# Mutating an antibody Fv against a bacterial nucleotidyltransferase domain

The target was a nucleotidyltransferase domain-containing protein from a Deltaproteobacteria bacterium, possibly a single domain of it. The site in question spanned helices, strands and connecting loops.

Target sequence: MSLTAQEQKAVQAFKESLQKYCGKNLMELRLFGSRARGEGHEESDVDILVLLQNASSKDRNFIYGLPADIFLEYEINVSPLVMSQEKFQELKDRERLLAKEIERDGVKL

Starting Fv: VH: QVQLVQSGAEVKKPGSSVKVSCKASGGTFRRRTIGWVRQAPGQGLEWMGVIDPEYGETDYPQRFQGRVTITADESTATAYMELRSLRSDDTAVYYCARSRHAYLMFDAFAYWGQGTLVTVSS VL: DIQMTQSPSSLSASVGDRVTITCRASDMDDYILNWYQHKPGEAPKLLIYSNFNLYTGVPSRFSGSGSGTDFTLTINNLQPEDFATYYCQQYDFGESSFGGGTKVEIK

In silico complex, binder last:
Amino acid sequence: MSLTAQEQKAVQAFKESLQKYCGKNLMELRLFGSRARGEGHEESDVDILVLLQNASSKDRNFIYGLPADIFLEYEINVSPLVMSQEKFQELKDRERLLAKEIERDGVKL
Amino acid sequence: QVQLVQSGAEVKKPGSSVKVSCKASGGTFRRRTIGWVRQAPGQGLEWMGVIDPEYGETDYPQRFQGRVTITADESTATAYMELRSLRSDDTAVYYCARSRHAYLMFDAFAYWGQGTLVTVSS
Amino acid sequence: DIQMTQSPSSLSASVGDRVTITCRASDMDDYILNWYQHKPGEAPKLLIYSNFNLYTGVPSRFSGSGSGTDFTLTINNLQPEDFATYYCQQYDFGESSFGGGTKVEIK
């Protein structure tokens, strides 16, 4: 995992916004992709899995809107991937590439 | 700058196969999903599948399962799509495309090849 | 399988109009939608990714929204260069599909 100091601040702000909005519905945040493997470049996004107990359209809309606020303050591109725990377990059971990569490389936030 | 350059147009007979190449330059090939999309005359866009070039893992829609094979050669930064048992309704422009993000097989396709016309006629 | 219904299949509008294009999934699952513009003789262009996010270089008159299984692309202040066919794309965790397309014609 390699996050710059500015990226760490952006991720912390993103996490705090999610905790405030989602409360107990927020089950896990996990960094994945190139940043989780320590292979990121300056132009790479910060890919974050957002696991919810229930992934309502209202919650998804709120979370997918957060990256713009984060970019305005930190100039960091955070790229959330939002799904329910049930859906993520389904991906793991089906051995889908996405789930395999997140399980292999992911770092709990 | 990411560029995707595809092989040239092909004319094929029904029952044969076609293999279209897609050479990537600019950016990192092994960490990006390559997908294939086609458009038949008068039709919309149709997703054909994706590959993760680093691990060689693929996903295809069920209607193409068994007829399409997507491969990648990391050493040449080239992806390939082979469609077998061609029919006349496989006549289309075939595009390769690359994801915006690394390792997201379902990410938006930000970079596209120029397209390859494949004509299937007797 | 998840079925995407894109509507309308075509529309005509004048420069300056606001147009709205809708994609609907067949159920209320965890989907992400992307939107593309496609003009004859060109490759598709990404407009909006992950429901709402405007891709780099895309004019701000384009926007995306969603509620439940309904996802909408809006073009405000329609310009002559905006006549094209527009496609939504959903992904379902390693699988993807495109909507049927909406042809936008300028009156």

All structures and binding outcomes here were computer predictions, not measurements. Residues were numbered sequentially along each chain, without an antibody numbering scheme. Each round mutated the working design, the best found up to then.

## The CDR3 loops and light CDR1

Round 1 tried heavy L104I + light F93K. The starting Fv could not be placed reliably on the target, so neither old residue had known contacts. According to the prediction, the variant bound worse than the working design, and it was dropped. Its placement was also uncertain, leaving no structural explanation.

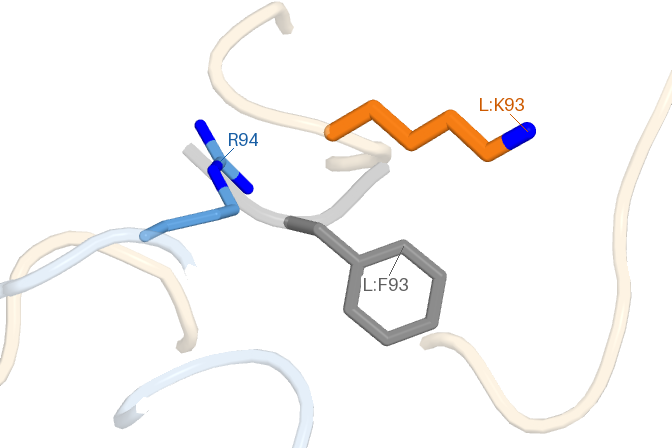
Light F93K near target R94, with the old binder overlaid on the new pose, the old side chain gray, the new one orange and target residues blue. Here and below, any dashes link polar atoms that lie close in one sampled model; a bond that most other predictions lack is treated as absent in the text.

Round 2 tried heavy R100K + F106Y, conservative CDR3 changes at residues with no assignable contacts. The model suggested lower affinity than before, and the pair was discarded. The pose remained too uncertain to say why.

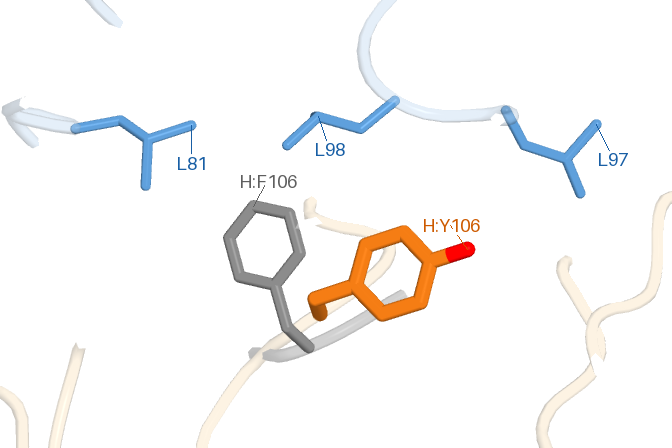
Heavy F106Y with target L81, L97 and L98.

Round 3 combined heavy L104I + light D30Y, again without known contacts. The model expected binding to hold roughly steady, and the working design stayed. No dependable pose emerged.

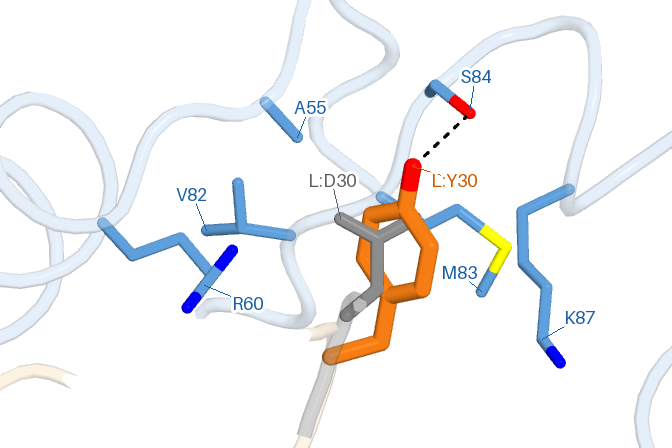
Light D30Y with target R60, M83, S84 and K87.

Round 4 tested heavy L104Y alone, replacing a leucine whose partners were unknown. Judged against the working design, it conferred little change in predicted binding and was not kept. The aromatic ring did not settle the placement.

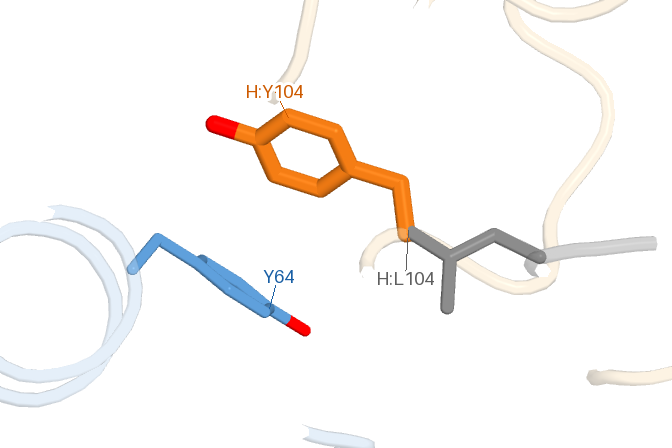
Heavy L104Y near target Y64, with the old binder overlaid on the new pose.

Round 5 made light G94D, at a CDR3 glycine with no defined contacts. The variant was predicted to be a far stronger binder and became the working design. The Fv now had a credible pose, with light D94 forming salt bridges to target R94 and R96. A carboxylate complementing these arginines probably anchored it.

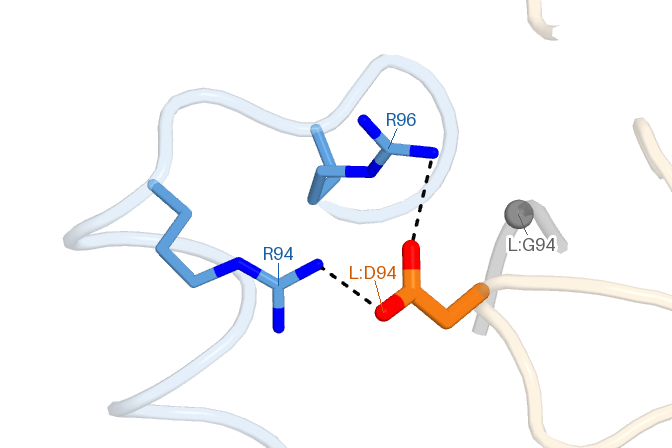
Light G94D with target R94 and R96.

Round 6 tested heavy R100H. The arginine had formed a salt bridge with target D45 and a hydrogen bond with target S79. According to the prediction, the variant bound far worse, and it was rejected. Histidine made no lasting contact, and the pose moved, pulling heavy H101 from target D47, although heavy E54 paired with target R37. Shorter and mostly neutral, histidine probably could not replace arginine's reach and charge.

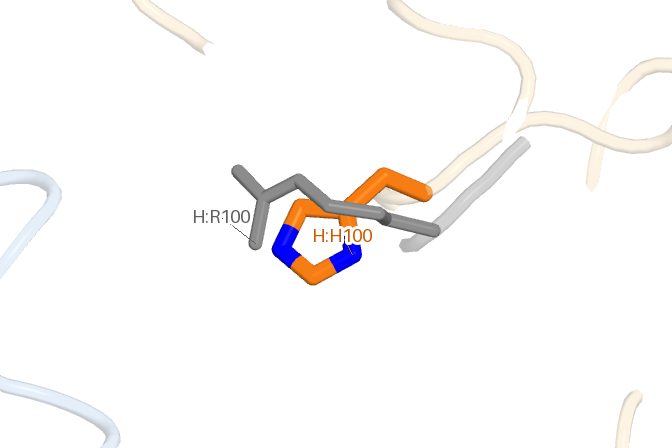
Heavy R100H, with the old binder overlaid on the new pose and no target residue near enough to draw.

Round 7 tried light D94N, altering the aspartate paired with target R94 and R96. The model suggested lower affinity, so aspartate stayed. The salt bridges gave way to a hydrogen bond from the asparagine's backbone to target R96. Because these side chains are similar in shape, charge was the likely difference.

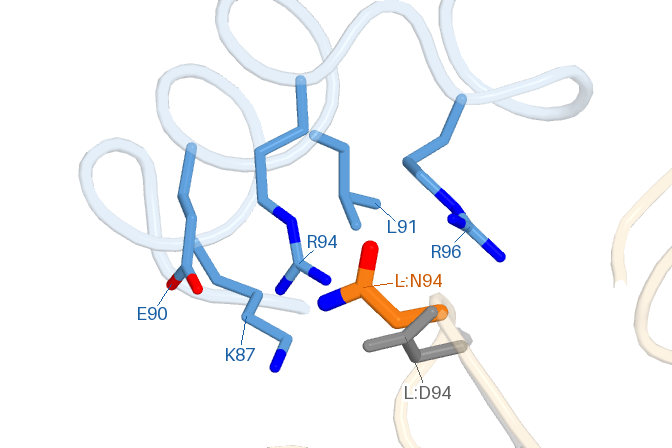
Light D94N with target K87, R94 and R96.

Round 8 combined heavy Y103R + light Y91L + light D94A. Heavy Y103 had rested against target R37 and E101, light Y91 had grazed target L98, and light D94 had paired with target R94 and R96. The model expected binding to fall sharply, and the set was dropped. Heavy R103 formed a salt bridge with target E101 but approached the positive target R37. Light L91 lost contact, and light A94 merely lay against target R96. Losing the aspartate's charge probably contributed, though no mutation was isolated.

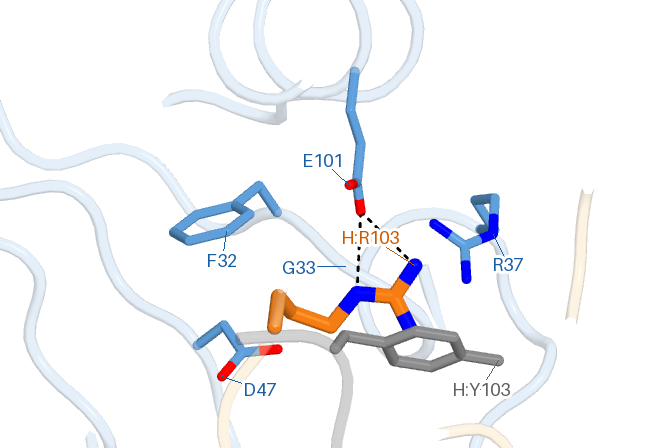
Heavy Y103R with target F32, R37, D47 and E101, the old binder overlaid on the new pose.

## The heavy-chain loops

Round 9 tried heavy R30S + T33S + H101K. Only the histidine had engaged the target, hydrogen bonding to its D45 and D47. Judged against the working design, the set conferred improved predicted binding and was carried forward. The serines made no lasting contact, while heavy K101 formed salt bridges with target D45 and D47 and a hydrogen bond with target S79. Heavy E57 also switched from target K100 to target R96 and L97. A full positive charge plausibly suited the aspartates, but the credit belonged to the set.

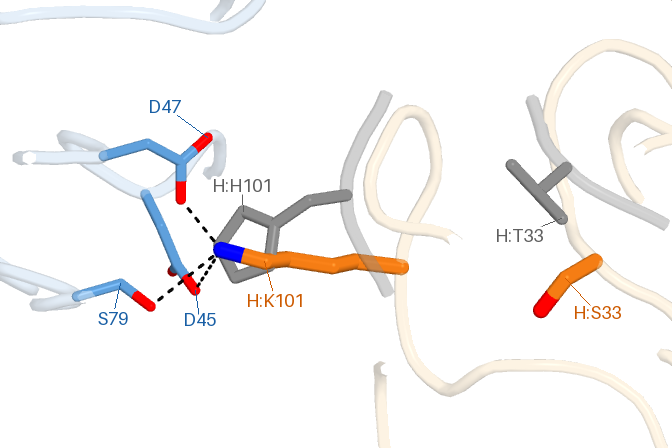
Heavy H101K and T33S with target D45, D47 and S79.

Round 10 made heavy D52E + M105H. The aspartate had leaned on target L97, and the methionine had no persistent partner. The variant was predicted to be a stronger binder and became the working design. Heavy E52 still met target L97, heavy H105 brushed target L98, and light D94 no longer sat near the negative target E90. Reduced repulsion may have helped, but the contacts explained little.

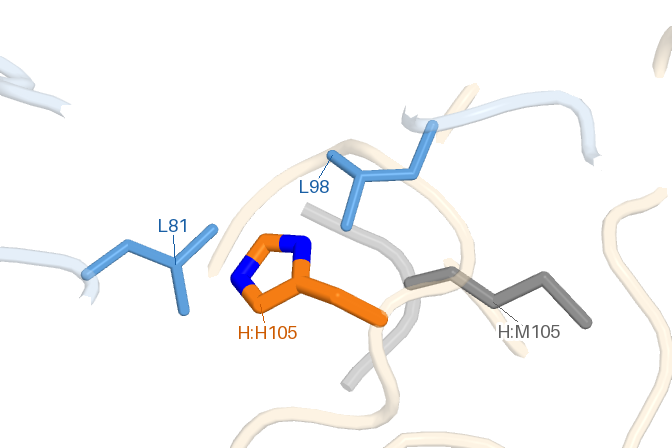
Heavy M105H with target L81 and L98.

Round 11 tested heavy E57S + K101N. The glutamate had lain against target R96 and L97, forming a salt bridge with the former and a hydrogen bond with the latter's backbone. The lysine had paired with target D47. According to the prediction, the variant bound far worse, and it was rejected. Serine retained only contact with target L97, while asparagine touched target D45 and hydrogen bonded to target D47. Either lost charge could have been responsible.

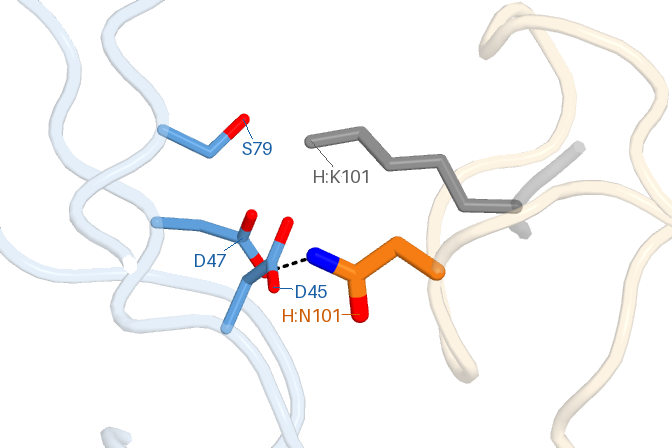
Heavy K101N with target D45, D47 and S79.

Round 12 tried heavy E57L + light N53D. The glutamate had held target R96 and L97, and the asparagine had skimmed target Y64 and P67. The model suggested much lower affinity, and the pair was discarded. Leucine touched only target L97, and aspartate just reached target Y64. Hydrophobic contact apparently could not replace the glutamate's polar bonds, though the added light-chain charge might also have hurt.

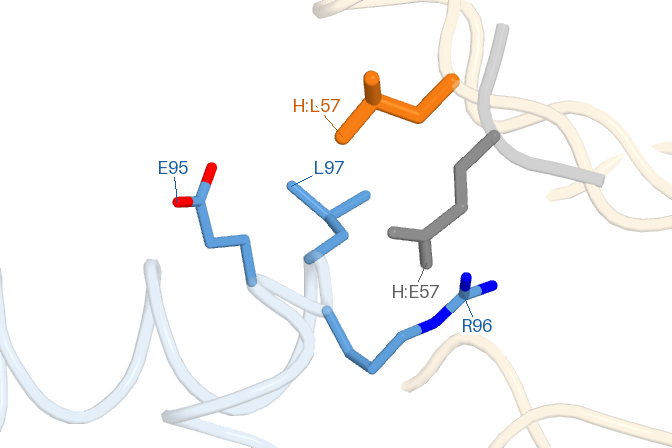
Heavy E57L with target E95, R96 and L97.

Round 13 combined heavy E57Y + K101R, changing the partners of target R96 and D47, respectively. The model expected binding to fall steeply, so neither was kept. Arginine preserved the salt bridge with target D47 and hydrogen bonded to target S79. Tyrosine touched target L97 and hydrogen bonded to target K100 but left target R96, making it the likelier cause.

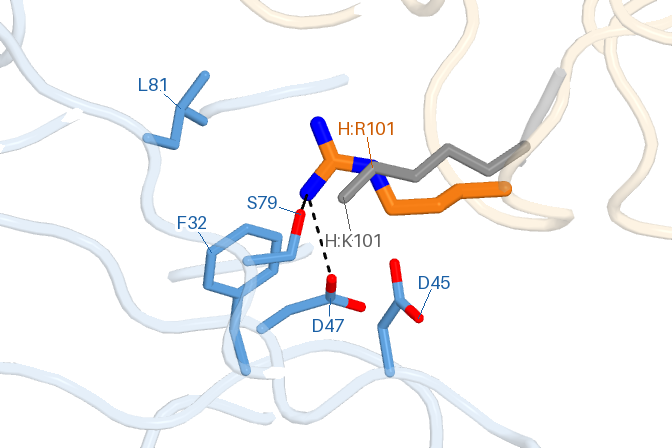
Heavy K101R with target D45, D47 and S79.

Round 14 made heavy Y55V + E57W. The tyrosine had rested on target L97, beside the glutamate's bonds to target R96 and L97. Judged against the working design, the pair conferred greatly diminished predicted binding and was dropped. Valine hardly reached target L97, while tryptophan covered target R96 and L97 without the polar bonds. Bulk seemed a poor substitute for charge, though the smaller valine could have shared the blame.

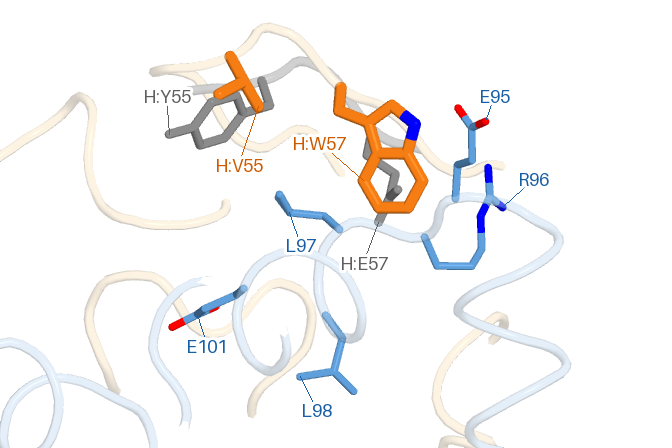
Heavy E57W and Y55V with target R96, L97 and L98.

## Both chains across the site

Round 15 tried heavy F106K + light L33I, neither of which had been in regular contact with the target. The variant was predicted to be a stronger binder and was adopted. Isoleucine made no lasting contact, and lysine sat near target R96, a normally repulsive arrangement. Elsewhere, light S50 settled against target Y64, and the light D92 backbone hydrogen bonded to target K87. Any benefit was probably indirect.

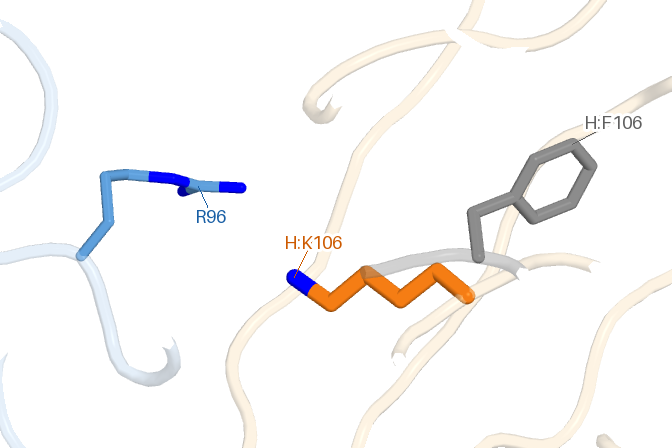
Heavy F106K with target R96.

Round 16 tested heavy Y55E + E57Y, swapping the tyrosine against target L97 and the glutamate bonded to target R96 and L97. According to the prediction, the variant bound far worse, and it was rejected. Heavy E55 touched target L97 and heavy Y57 touched target R96, but neither formed a salt bridge. Heavy D59 also lost its pairing with target R96. The charge apparently needed the right position within the loop.

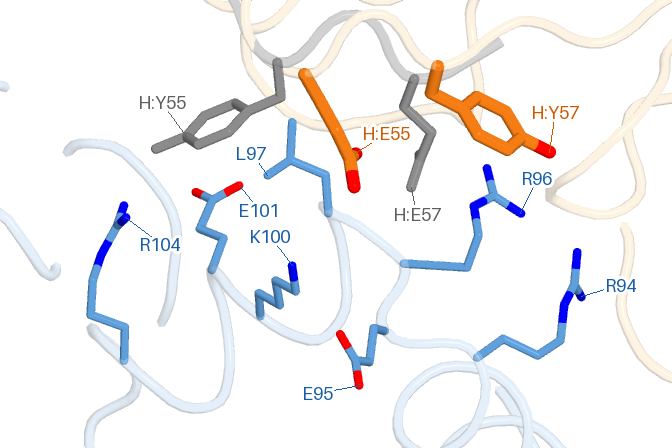
Heavy E57Y and Y55E with target R96, L97, K100 and R104.

Round 17 combined heavy K106L + heavy F109L + light N51Q. The lysine had been near target R96, the phenylalanine had no regular contact, and the asparagine had met target Y64. The model suggested lower affinity, and the set was discarded. Neither leucine engaged the target, glutamine stayed against target Y64, and heavy Y103 lost its hydrogen bond to target R37. Removing an apparent repulsion had not been enough, perhaps because heavy CDR3 changed shape.

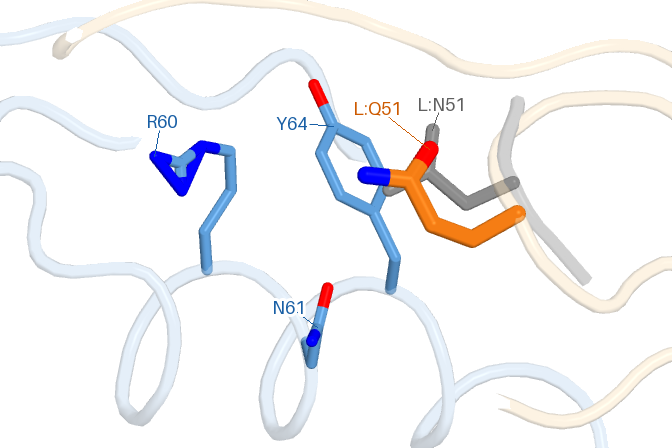
Light N51Q with target R60, N61 and Y64.

Round 18 tried heavy L104Y + light S50F + light F93L. Heavy L104 had no steady partner, light S50 had touched target Y64, and light F93 had nestled against target L81, M83 and K87. The model expected binding to fall markedly, and the working design stayed. Heavy Y104 reached target F32 and L98, and light F50 remained against target Y64. Light L93 kept only target K87, and light D30 lost a hydrogen bond to target S84. Lost hydrophobic packing was one plausible cause, and crowding by the new rings another.

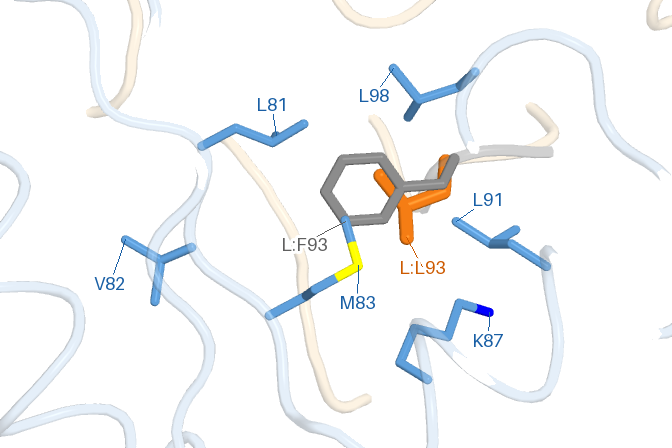
Light F93L with target L81, M83 and K87.

## What this target wants from a binder

The best design came from round 15 and carried heavy R30S + T33S + D52E + H101K + M105H + F106K with light L33I + G94D. It had a confidently modelled interface and was predicted to bind far better than the starting Fv.

Final Fv: VH: QVQLVQSGAEVKKPGSSVKVSCKASGGTFSRRSIGWVRQAPGQGLEWMGVIEPEYGETDYPQRFQGRVTITADESTATAYMELRSLRSDDTAVYYCARSRKAYLHKDAFAYWGQGTLVTVSS VL: DIQMTQSPSSLSASVGDRVTITCRASDMDDYIINWYQHKPGEAPKLLIYSNFNLYTGVPSRFSGSGSGTDFTLTINNLQPEDFATYYCQQYDFDESSFGGGTKVEIK

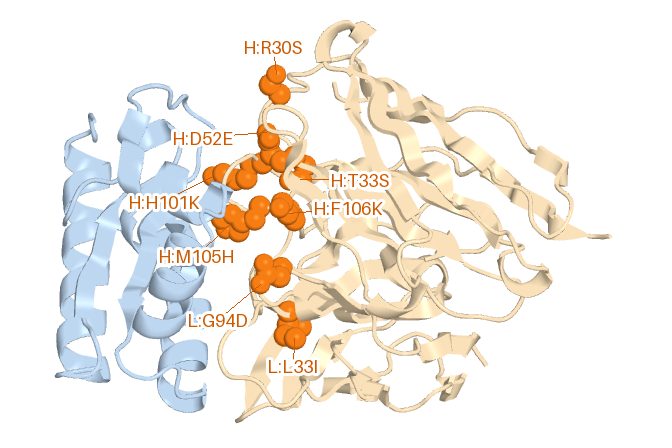
The final complex, with the target pale blue, the binder pale orange and side chains that differ from the start as orange spheres.

The predictions favored complementary charges in specific places. Target K87, R94 and R96 called for an acidic light D94, while heavy E57 and D59 also paired with target R96. Target D45 and D47 suited long, positive side chains at heavy 100 and 101. Single mutations supported light D94 and heavy R100 most directly. Every replacement of heavy E57 fared far worse, although each came with another mutation.

Around these charges, the predicted interface used aromatic side chains: light F93 against target L81 and M83, light F52 against target Y64, heavy Y55 against target L97, and heavy Y103 hydrogen bonded to target R37 and E101. Their individual contributions were not isolated.

The predictions argued against neutralizing the paired charges, moving them along a loop or trading them for bulk, even where the replacement still touched the target.